Sequence changes in a nanobody against a DUF3791 protein

The target is a DUF3791 domain-containing protein from Bacteroidales, possibly one domain of it: MVSAKIEYIIMLIKLFARHFGLSFQQAYRYVSIHQGIEYAEQHYNVLHTLSFEDQVEGLATYCHKKGGTLI

The starting nanobody, numbered sequentially rather than by an antibody scheme: QGQLVESGGGLVQPGGSLRLSCADAGDLFSIRTMAWYRQAPGKERELVARITSRGSTNYADFVKGRFTISRDNAKSTLYLQMNSLKPEDTAMYYCARRVFDPETLEKYDYWGQGTRVTVSA

Predicted structure:
Amino acid sequence: MVSAKIEYIIMLIKLFARHFGLSFQQAYRYVSIHQGIEYAEQHYNVLHTLSFEDQVEGLATYCHKKGGTLI
Amino acid sequence: QGQLVESGGGLVQPGGSLRLSCADAGDLFSIRTMAWYRQAPGKERELVARITSRGSTNYADFVKGRFTISRDNAKSTLYLQMNSLKPEDTAMYYCARRVFDPETLEKYDYWGQGTRVTVSA
């Protein structure tokens, strides 16, 4: 059963990649390593209702708090 | 949370120009929506200009093309170029960072201490 949540997370990672000029694979790896998938799962019910900019900002901020650096 | 430090204010004649700067010591400048607000004596603080992380801008109606907001992500610095200044532009100018808290999913503004702009004959 592929949930709407999984499809949403894939879309969010694509938006993240586009914002930071990354390939999908680079964005997926970065987000996954810094617990961003879990973040998106935990907050799905509210997160997906926000603007795309806020969704990407939230994901980036969370990953940064978990030790990530995008340079 | 990091400090915002405004500079570039001063005394200028009507029609003159000033460039305000805001150095952001905080993390993640490149993903933040940034803004300039102003507050004249006896008035409420009002938005002057906003710029998103991707560079999209929004200006208050009173700006009428006279001011330009910009950002330099490499230097973590926000700018406001102010041209054709009028006495009505006299105010304290504040840099603001909009912060999205990823765990509460709420937004709030973090403010600098401001820089004073005085436009007088």
């Amino acid at each position: 059963m592929v949930s709407a949540k999984i499809e949403y997370i894939i879309m969010l990672i694509k938006l993240f990649a586009r914002h930071f000029g990354l390939s999908f694979q680079q964005a997926y790896r970065y987000v996954s390593i810094h617990q961003g998938i879990e973040y998106a799962e935990q907050h799905y019910n509210v997160l997906h209702t926000l603007s795309f900019e806020d969704q990407v900002e939230g994901l980036a901020t969370y990953c940064h708090k978990k030790g990530g650096t995008l340079i | 949370q990091g400090q915002l430090v405004e500079s570039g204010g001063g005394l200028v004649q009507p029609g003159g120009s000033l460039r305000l700067s805001c150095a952001d010591a905080g993390d993640l400048f490149s993903i933040r929506t940034m803004a300039w607000y102003r507050q004249a004596p006896g008035k409420e603080r009002e938005l002057v200009a906003r710029i998103t992380s991707r560079g999209s801008t929004n200006y208050a109606d009173f700006v009428k093309g006279r001011f330009t907001i910009s950002r330099d992500n490499a230097k973590s610095t926000l700018y406001l170029q102010m041209n054709s200044l009028k006495p009505e532009d006299t105010a304290m100018y504040y840099c603001a960072r909009r912060v999205f808290d990823p765990e509460t999913l709420e937004k709030y503004d973090y403010w600098g201490q401001g820089t004073r702009v005085t436009v007088s004959a």

All structures and outcomes here are computed predictions, and real binding may differ.

Does Pro102Met compromise recognition of the target?

Prediction: Yes, recognition is expected to suffer. Pro102, in the binder's CDR3 loop, rests against target Tyr39, Gly58, Thr61 and Tyr62, and its backbone hydrogen-bonds to Tyr39. With methionine, no reliable complex emerges, suggesting that the compact, rigid ring helps the loop fit.

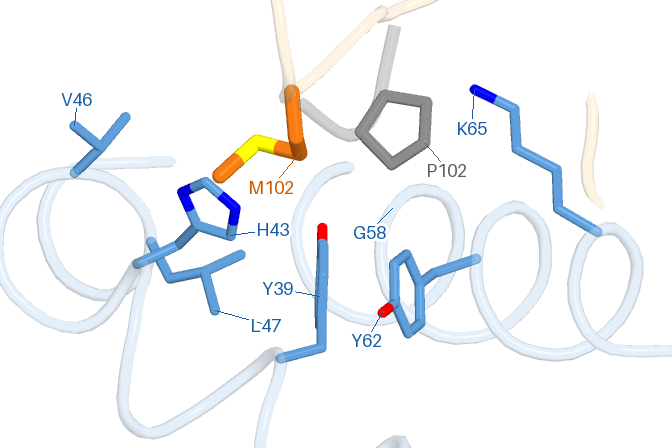
Pro102Met, with the old side chain gray, the new one orange, and target residues including Tyr39 and Tyr62 blue. In every panel, a dashed line is a polar contact in that particular model; the text follows the consensus of the predictions, so the two can differ.

Is complex formation favoured or disfavoured by Arg54Ile?

Prediction: Neither, and the parent sequence stays. Arg54 in CDR2 has no steady partner, whereas isoleucine touches target Glu53. Losses elsewhere may offset this: binder Leu28 leaves target Thr61, and binder Arg98 loses its salt bridges to target Asp54 and Glu57.

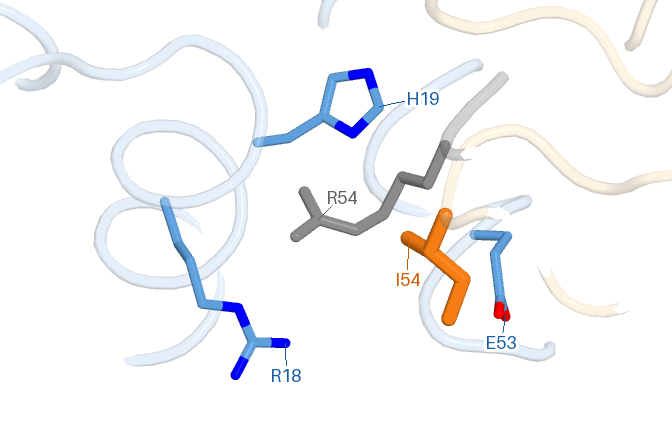
Arg54Ile with target Arg18, His19 and Glu53.

What's the verdict on Ile31Asn?

Prediction: Unfavourable, with weaker predicted binding. Ile31 in CDR1 lies against target Phe20 and Glu57, while the asparagine candidate cannot be placed with confidence. A polar amide is probably a poor neighbour for the phenylalanine ring.

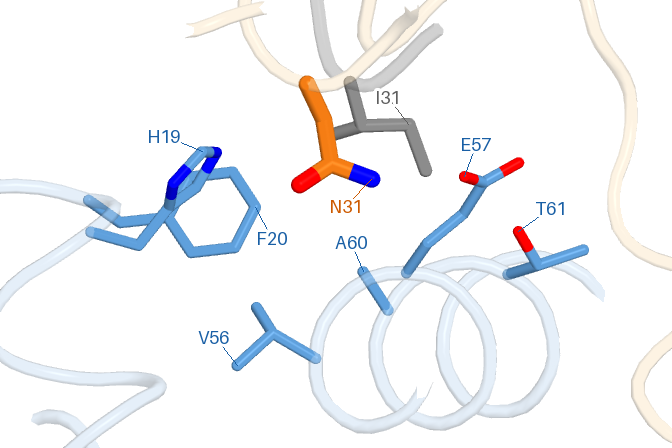
Ile31Asn with target Phe20 and Glu57.

Does Ser53Trp compromise recognition?

Prediction: No, modelled recognition is about the same, and serine stays. Ser53 in CDR2 only grazes target His19. Tryptophan spreads across target His19, Glu53 and Val56, yet the added contact brings no clear benefit.

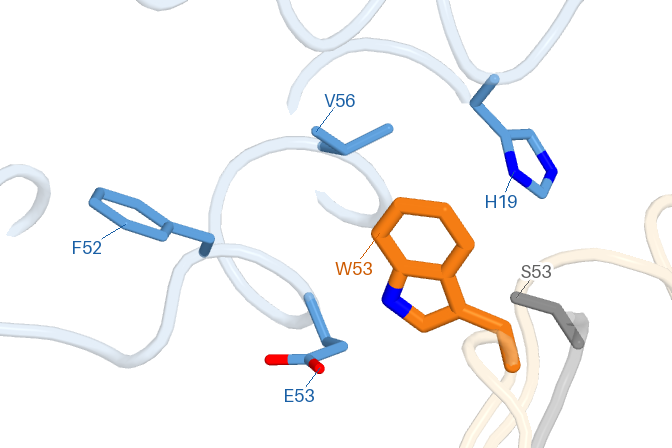
Ser53Trp with target His19, Glu53 and Val56.

Is complex formation favoured or disfavoured by Asp27Ser?

Prediction: Neither, so aspartate remains. Asp27 in CDR1 sits against target His64. Serine keeps that contact and adds a hydrogen bond to it, so the negative charge appears dispensable.

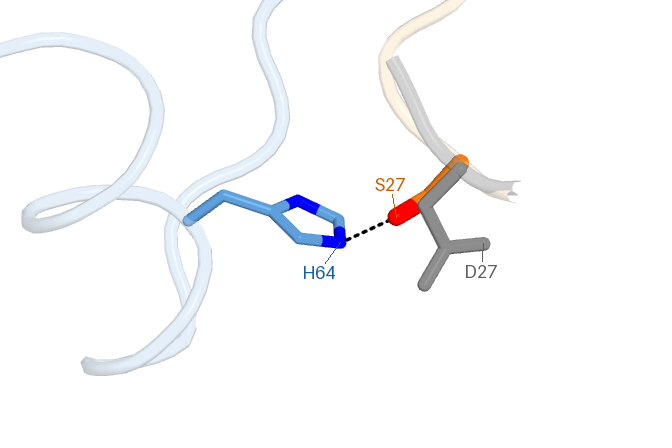
Asp27Ser with target His64.

What's the verdict on Leu28Glu?

Prediction: Unfavourable, with weaker binding expected. Leu28 in CDR1 covers target Thr61 and His64, and glutamate leaves the binder's placement uncertain. Partly burying a charge where leucine sits may be costly.

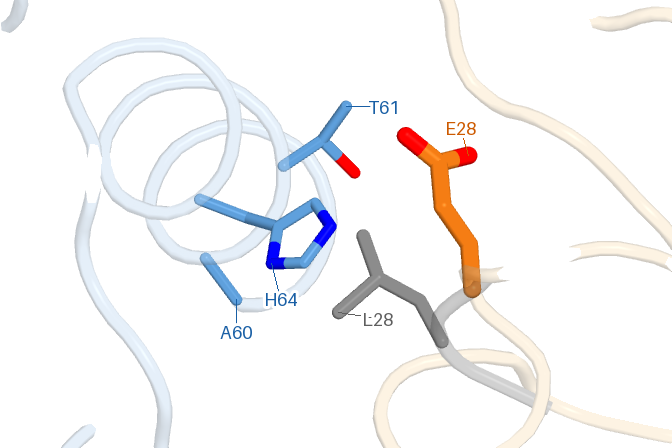
Leu28Glu with target Ala60, Thr61 and His64.

Does Ile31Lys compromise recognition?

Prediction: Yes, modelled recognition is severely compromised. Isoleucine's fit against target Phe20 and Glu57 gives way to no dependable arrangement. Although lysine could in principle pair with Glu57, this site seems to prefer a nonpolar side chain.

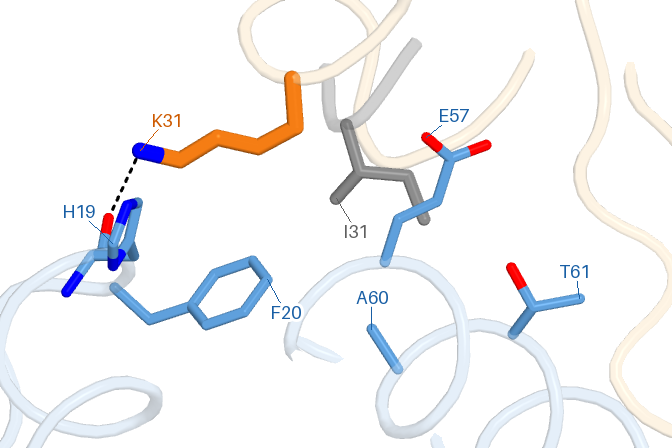
Ile31Lys with target Phe20 and Glu57.

Is complex formation favoured or disfavoured by Val99Pro?

Prediction: Disfavoured. Val99 in CDR3 merely brushes target Glu57, yet proline yields no convincing complex. So faint a contact explains little; proline may instead distort the loop's backbone.

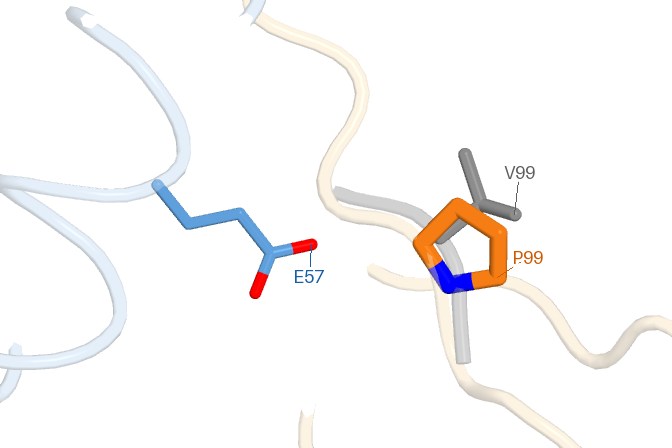
Val99Pro with target Glu57.

What's the verdict on Asp27Asn?

Prediction: Neutral. Predicted binding is essentially unchanged, and the parent sequence stays. Like serine, asparagine keeps the contact with target His64 and adds a hydrogen bond to it. Elsewhere, binder Arg98 loses its salt bridge to target Glu57.

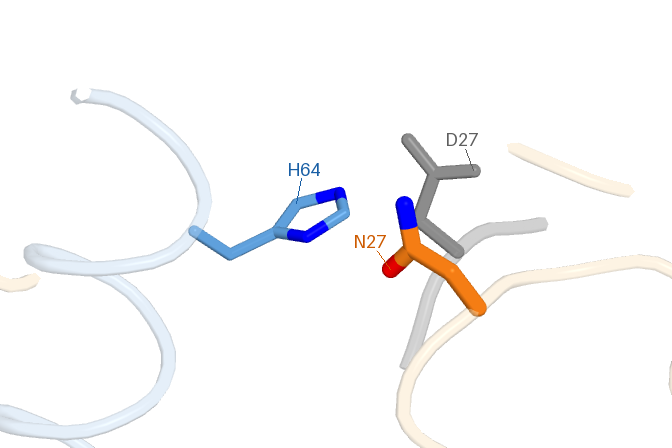
Asp27Asn with target His64.

Does Arg32Tyr compromise recognition?

Prediction: No, computed recognition is much the same, and arginine stays. Arg32 in CDR1 forms a salt bridge with target Glu57, whereas tyrosine leans against that residue, perhaps compensating through its broad ring. Binder Leu28 also loses contact with target Thr61.

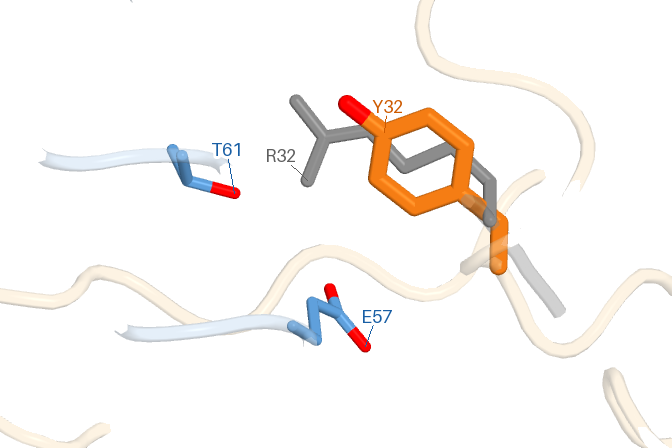
Arg32Tyr with target Glu57 and Thr61.

Is complex formation favoured or disfavoured by Thr52Ser?

Prediction: Favoured, and this candidate becomes the parent sequence. Thr52 in CDR2 has no steady target contact, and serine, a methyl group smaller, only skims target Glu53. Binder Ser30 gains a hydrogen bond to target His19, while binder Leu28 leaves target Thr61 and binder Arg98 loses its salt bridges to target Asp54 and Glu57. The benefit may therefore come indirectly, from the loops settling differently.

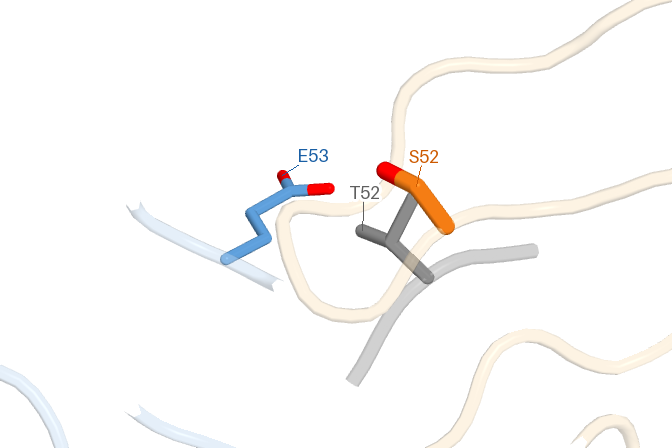
Thr52Ser with target Glu53.

What's the verdict on Arg54Gly?

Prediction: Favourable: predicted binding improves, and the change is kept. In the new parent sequence, Arg54 lies against target Glu53. Glycine instead hydrogen-bonds to Glu53 through its backbone, and binder Ser52 gains a hydrogen bond to it too. Removing the side chain probably allows a closer approach than arginine or isoleucine does.

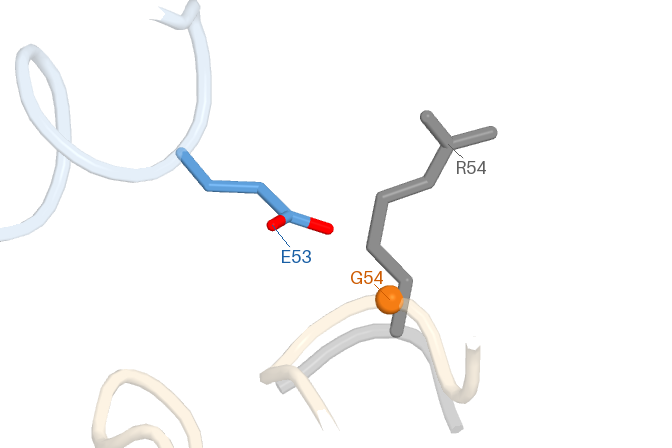
Arg54Gly with target Glu53.

Does Arg32His compromise recognition?

Prediction: Yes, recognition is expected to weaken. Binder Arg32 now hydrogen-bonds to target Thr61 besides forming its salt bridge with target Glu57. Histidine touches and hydrogen-bonds to Glu57 alone. Since tyrosine is tolerated in the starting sequence, lost charge may not be the whole explanation; the newer bond to Thr61 could also matter.

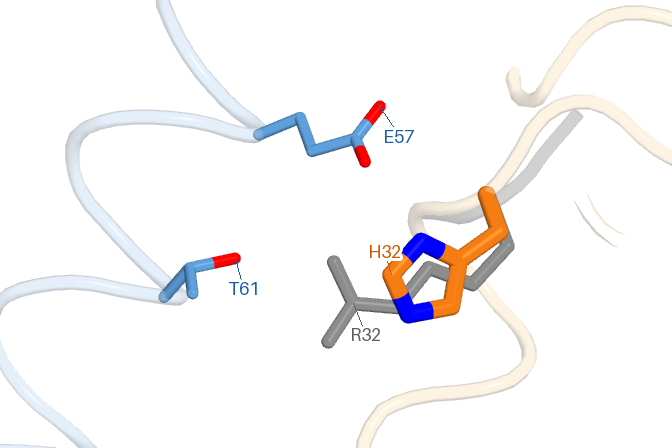
Arg32His with target Glu57 and Thr61.

Is complex formation favoured or disfavoured by Glu103His?

Prediction: Strongly disfavoured. Glu103 in CDR3 forms a salt bridge with target Lys65, which histidine trades for contact with target Tyr62. Binder Pro102 also leaves target Gly58, although binder Leu28 gains target Ala60 and Thr61. The lost charge pair is the likeliest cause.

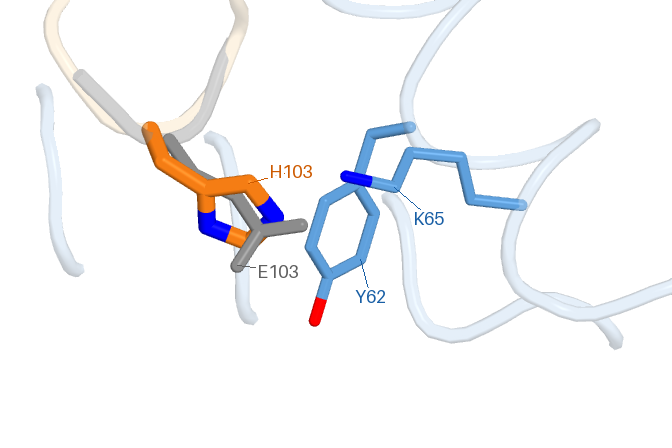
Glu103His with target Tyr62 and Lys65.

What's the verdict on Phe100Ile?

Prediction: Neutral. Computed binding hardly moves, and phenylalanine stays. Phe100 in CDR3 contacts target Leu50, Glu57 and Gly58; isoleucine contacts target Asp54 and Glu57, preserving the backbone hydrogen bond to Glu57. Binder Leu105 newly reaches target Leu47 and Leu50, possibly making up for the missing ring.

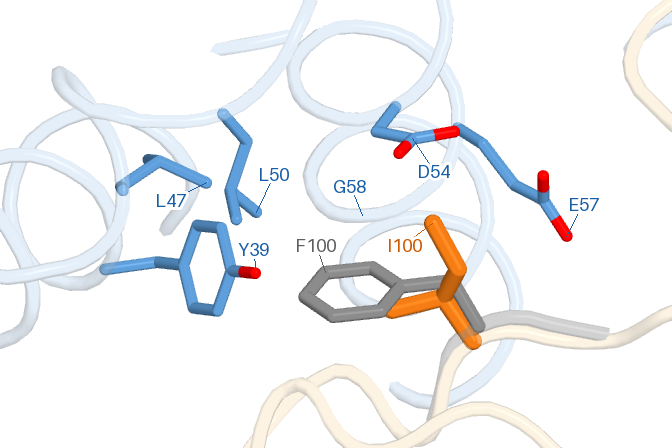
Phe100Ile with target Leu50, Asp54, Glu57 and Gly58.

Does Ser52Asp compromise recognition?

Prediction: Yes, modelled recognition is compromised. Binder Ser52 hydrogen-bonds to target Glu53. Aspartate still touches that glutamate but replaces the bond with a nearby negative charge, so repulsion is a likely cause.

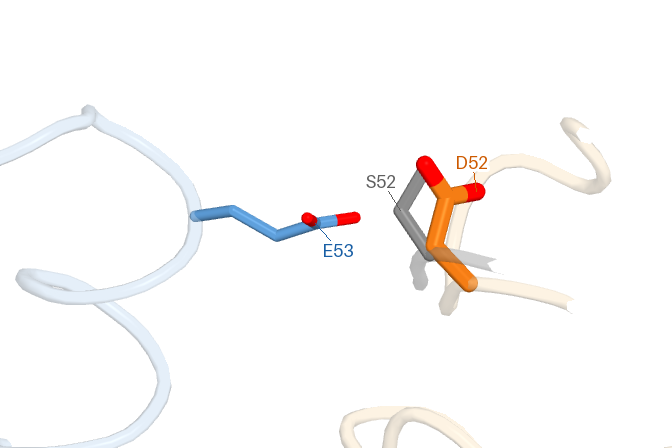
Ser52Asp with target Glu53.

Is complex formation favoured or disfavoured by Ile31Val?

Prediction: Favoured, and valine joins the parent sequence. Binder Ile31 now touches target His19, Phe20, Glu57 and Ala60. Valine keeps all but Ala60, while binder Leu28 gains target Ala60 and Thr61. Unlike asparagine and lysine, valine preserves the nonpolar surface, and its smaller size may make room for the leucine.

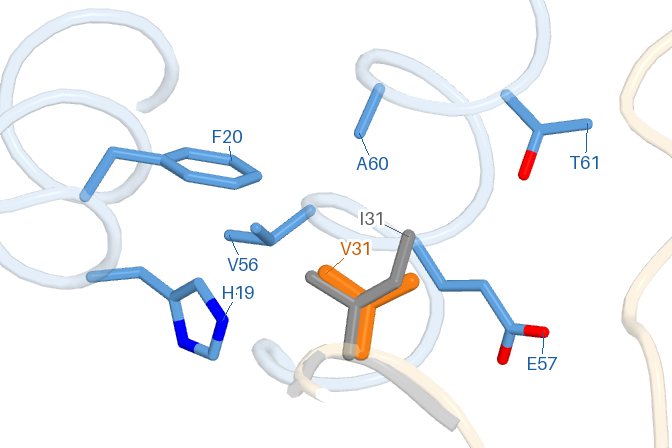
Ile31Val with target His19, Phe20, Glu57 and Ala60.

What's the verdict on Ser53Arg?

Prediction: Unfavourable, with far weaker predicted binding. Binder Ser53 lightly touches target His19 and Glu53. Arginine presses against both and target Val56, but binder Ser52 and Gly54 lose their hydrogen bonds to Glu53. Bulk may displace the loop; the starting sequence, which tolerates tryptophan here, has no such bonds to lose.

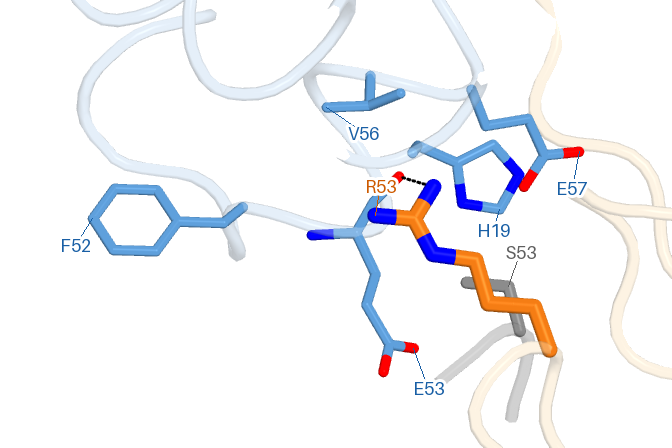
Ser53Arg with target His19, Glu53 and Val56.

Does Leu28Tyr compromise recognition?

Prediction: Yes, computed recognition falls sharply. Binder Leu28 fits against target Ala60, Thr61 and His64, whereas tyrosine misses Ala60. Binder Ser30 loses its hydrogen bonds to target His19, and binder Asp27 swaps packing against target His64 for a backbone hydrogen bond. Binder Val31 gains target Ala60, and binder Thr33 hydrogen-bonds to target Glu57. Despite those gains, the larger ring seems to force CDR1 into a poorer fit.

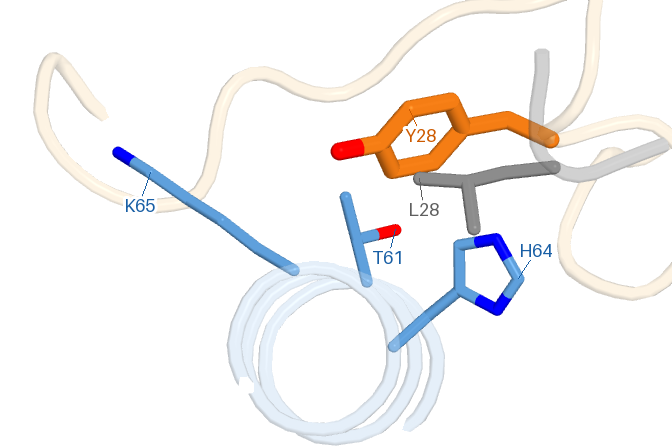
Leu28Tyr, with the old binder laid onto the new pose, and target Thr61, His64 and Lys65.

The best design carries Thr52Ser/Arg54Gly/Ile31Val, has a confidently modelled interface, and is predicted to be far better than the start: QGQLVESGGGLVQPGGSLRLSCADAGDLFSVRTMAWYRQAPGKERELVARISSGGSTNYADFVKGRFTISRDNAKSTLYLQMNSLKPEDTAMYYCARRVFDPETLEKYDYWGQGTRVTVSA

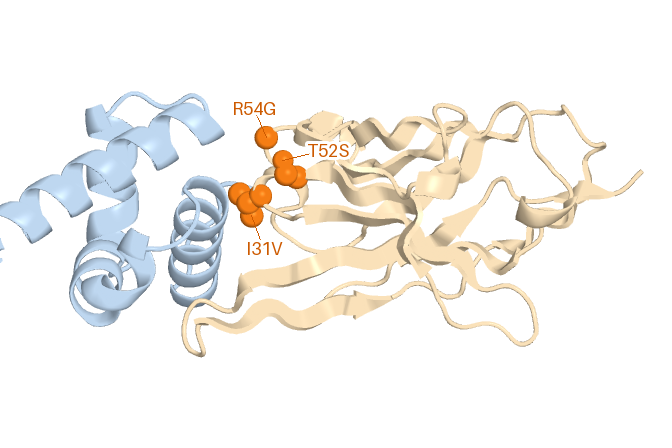
The whole final complex, with the target pale blue, the binder pale orange and the side chains changed by Thr52Ser/Arg54Gly/Ile31Val as orange spheres.

In CDR1, the predictions favour modest nonpolar side chains: Val31 against target His19, Phe20 and Glu57, and Leu28 against target Ala60, Thr61 and His64. Beside them, binder Ser30 hydrogen-bonds to target His19, and binder Arg32 engages target Glu57 and Thr61. Binder position 27 accepts aspartate, serine or asparagine. In CDR2, small residues at 52 to 54 are favoured, apparently letting Ser52 and Gly54 hydrogen-bond to target Glu53.

In CDR3, the predictions favour Pro102 against target Tyr39 and Tyr62, an acidic Glu103 opposite target Lys65, and hydrophobic phenylalanine or isoleucine at 100. Binder Leu105 also touches target Val46, and binder Lys107 pairs with target Asp54, though neither is varied here.

The changes to avoid in the binder are polar or charged residues at 31, glutamate or tyrosine at 28, histidine at 32 or 103, negative charge at 52, arginine at 53, proline at 99 and methionine at 102.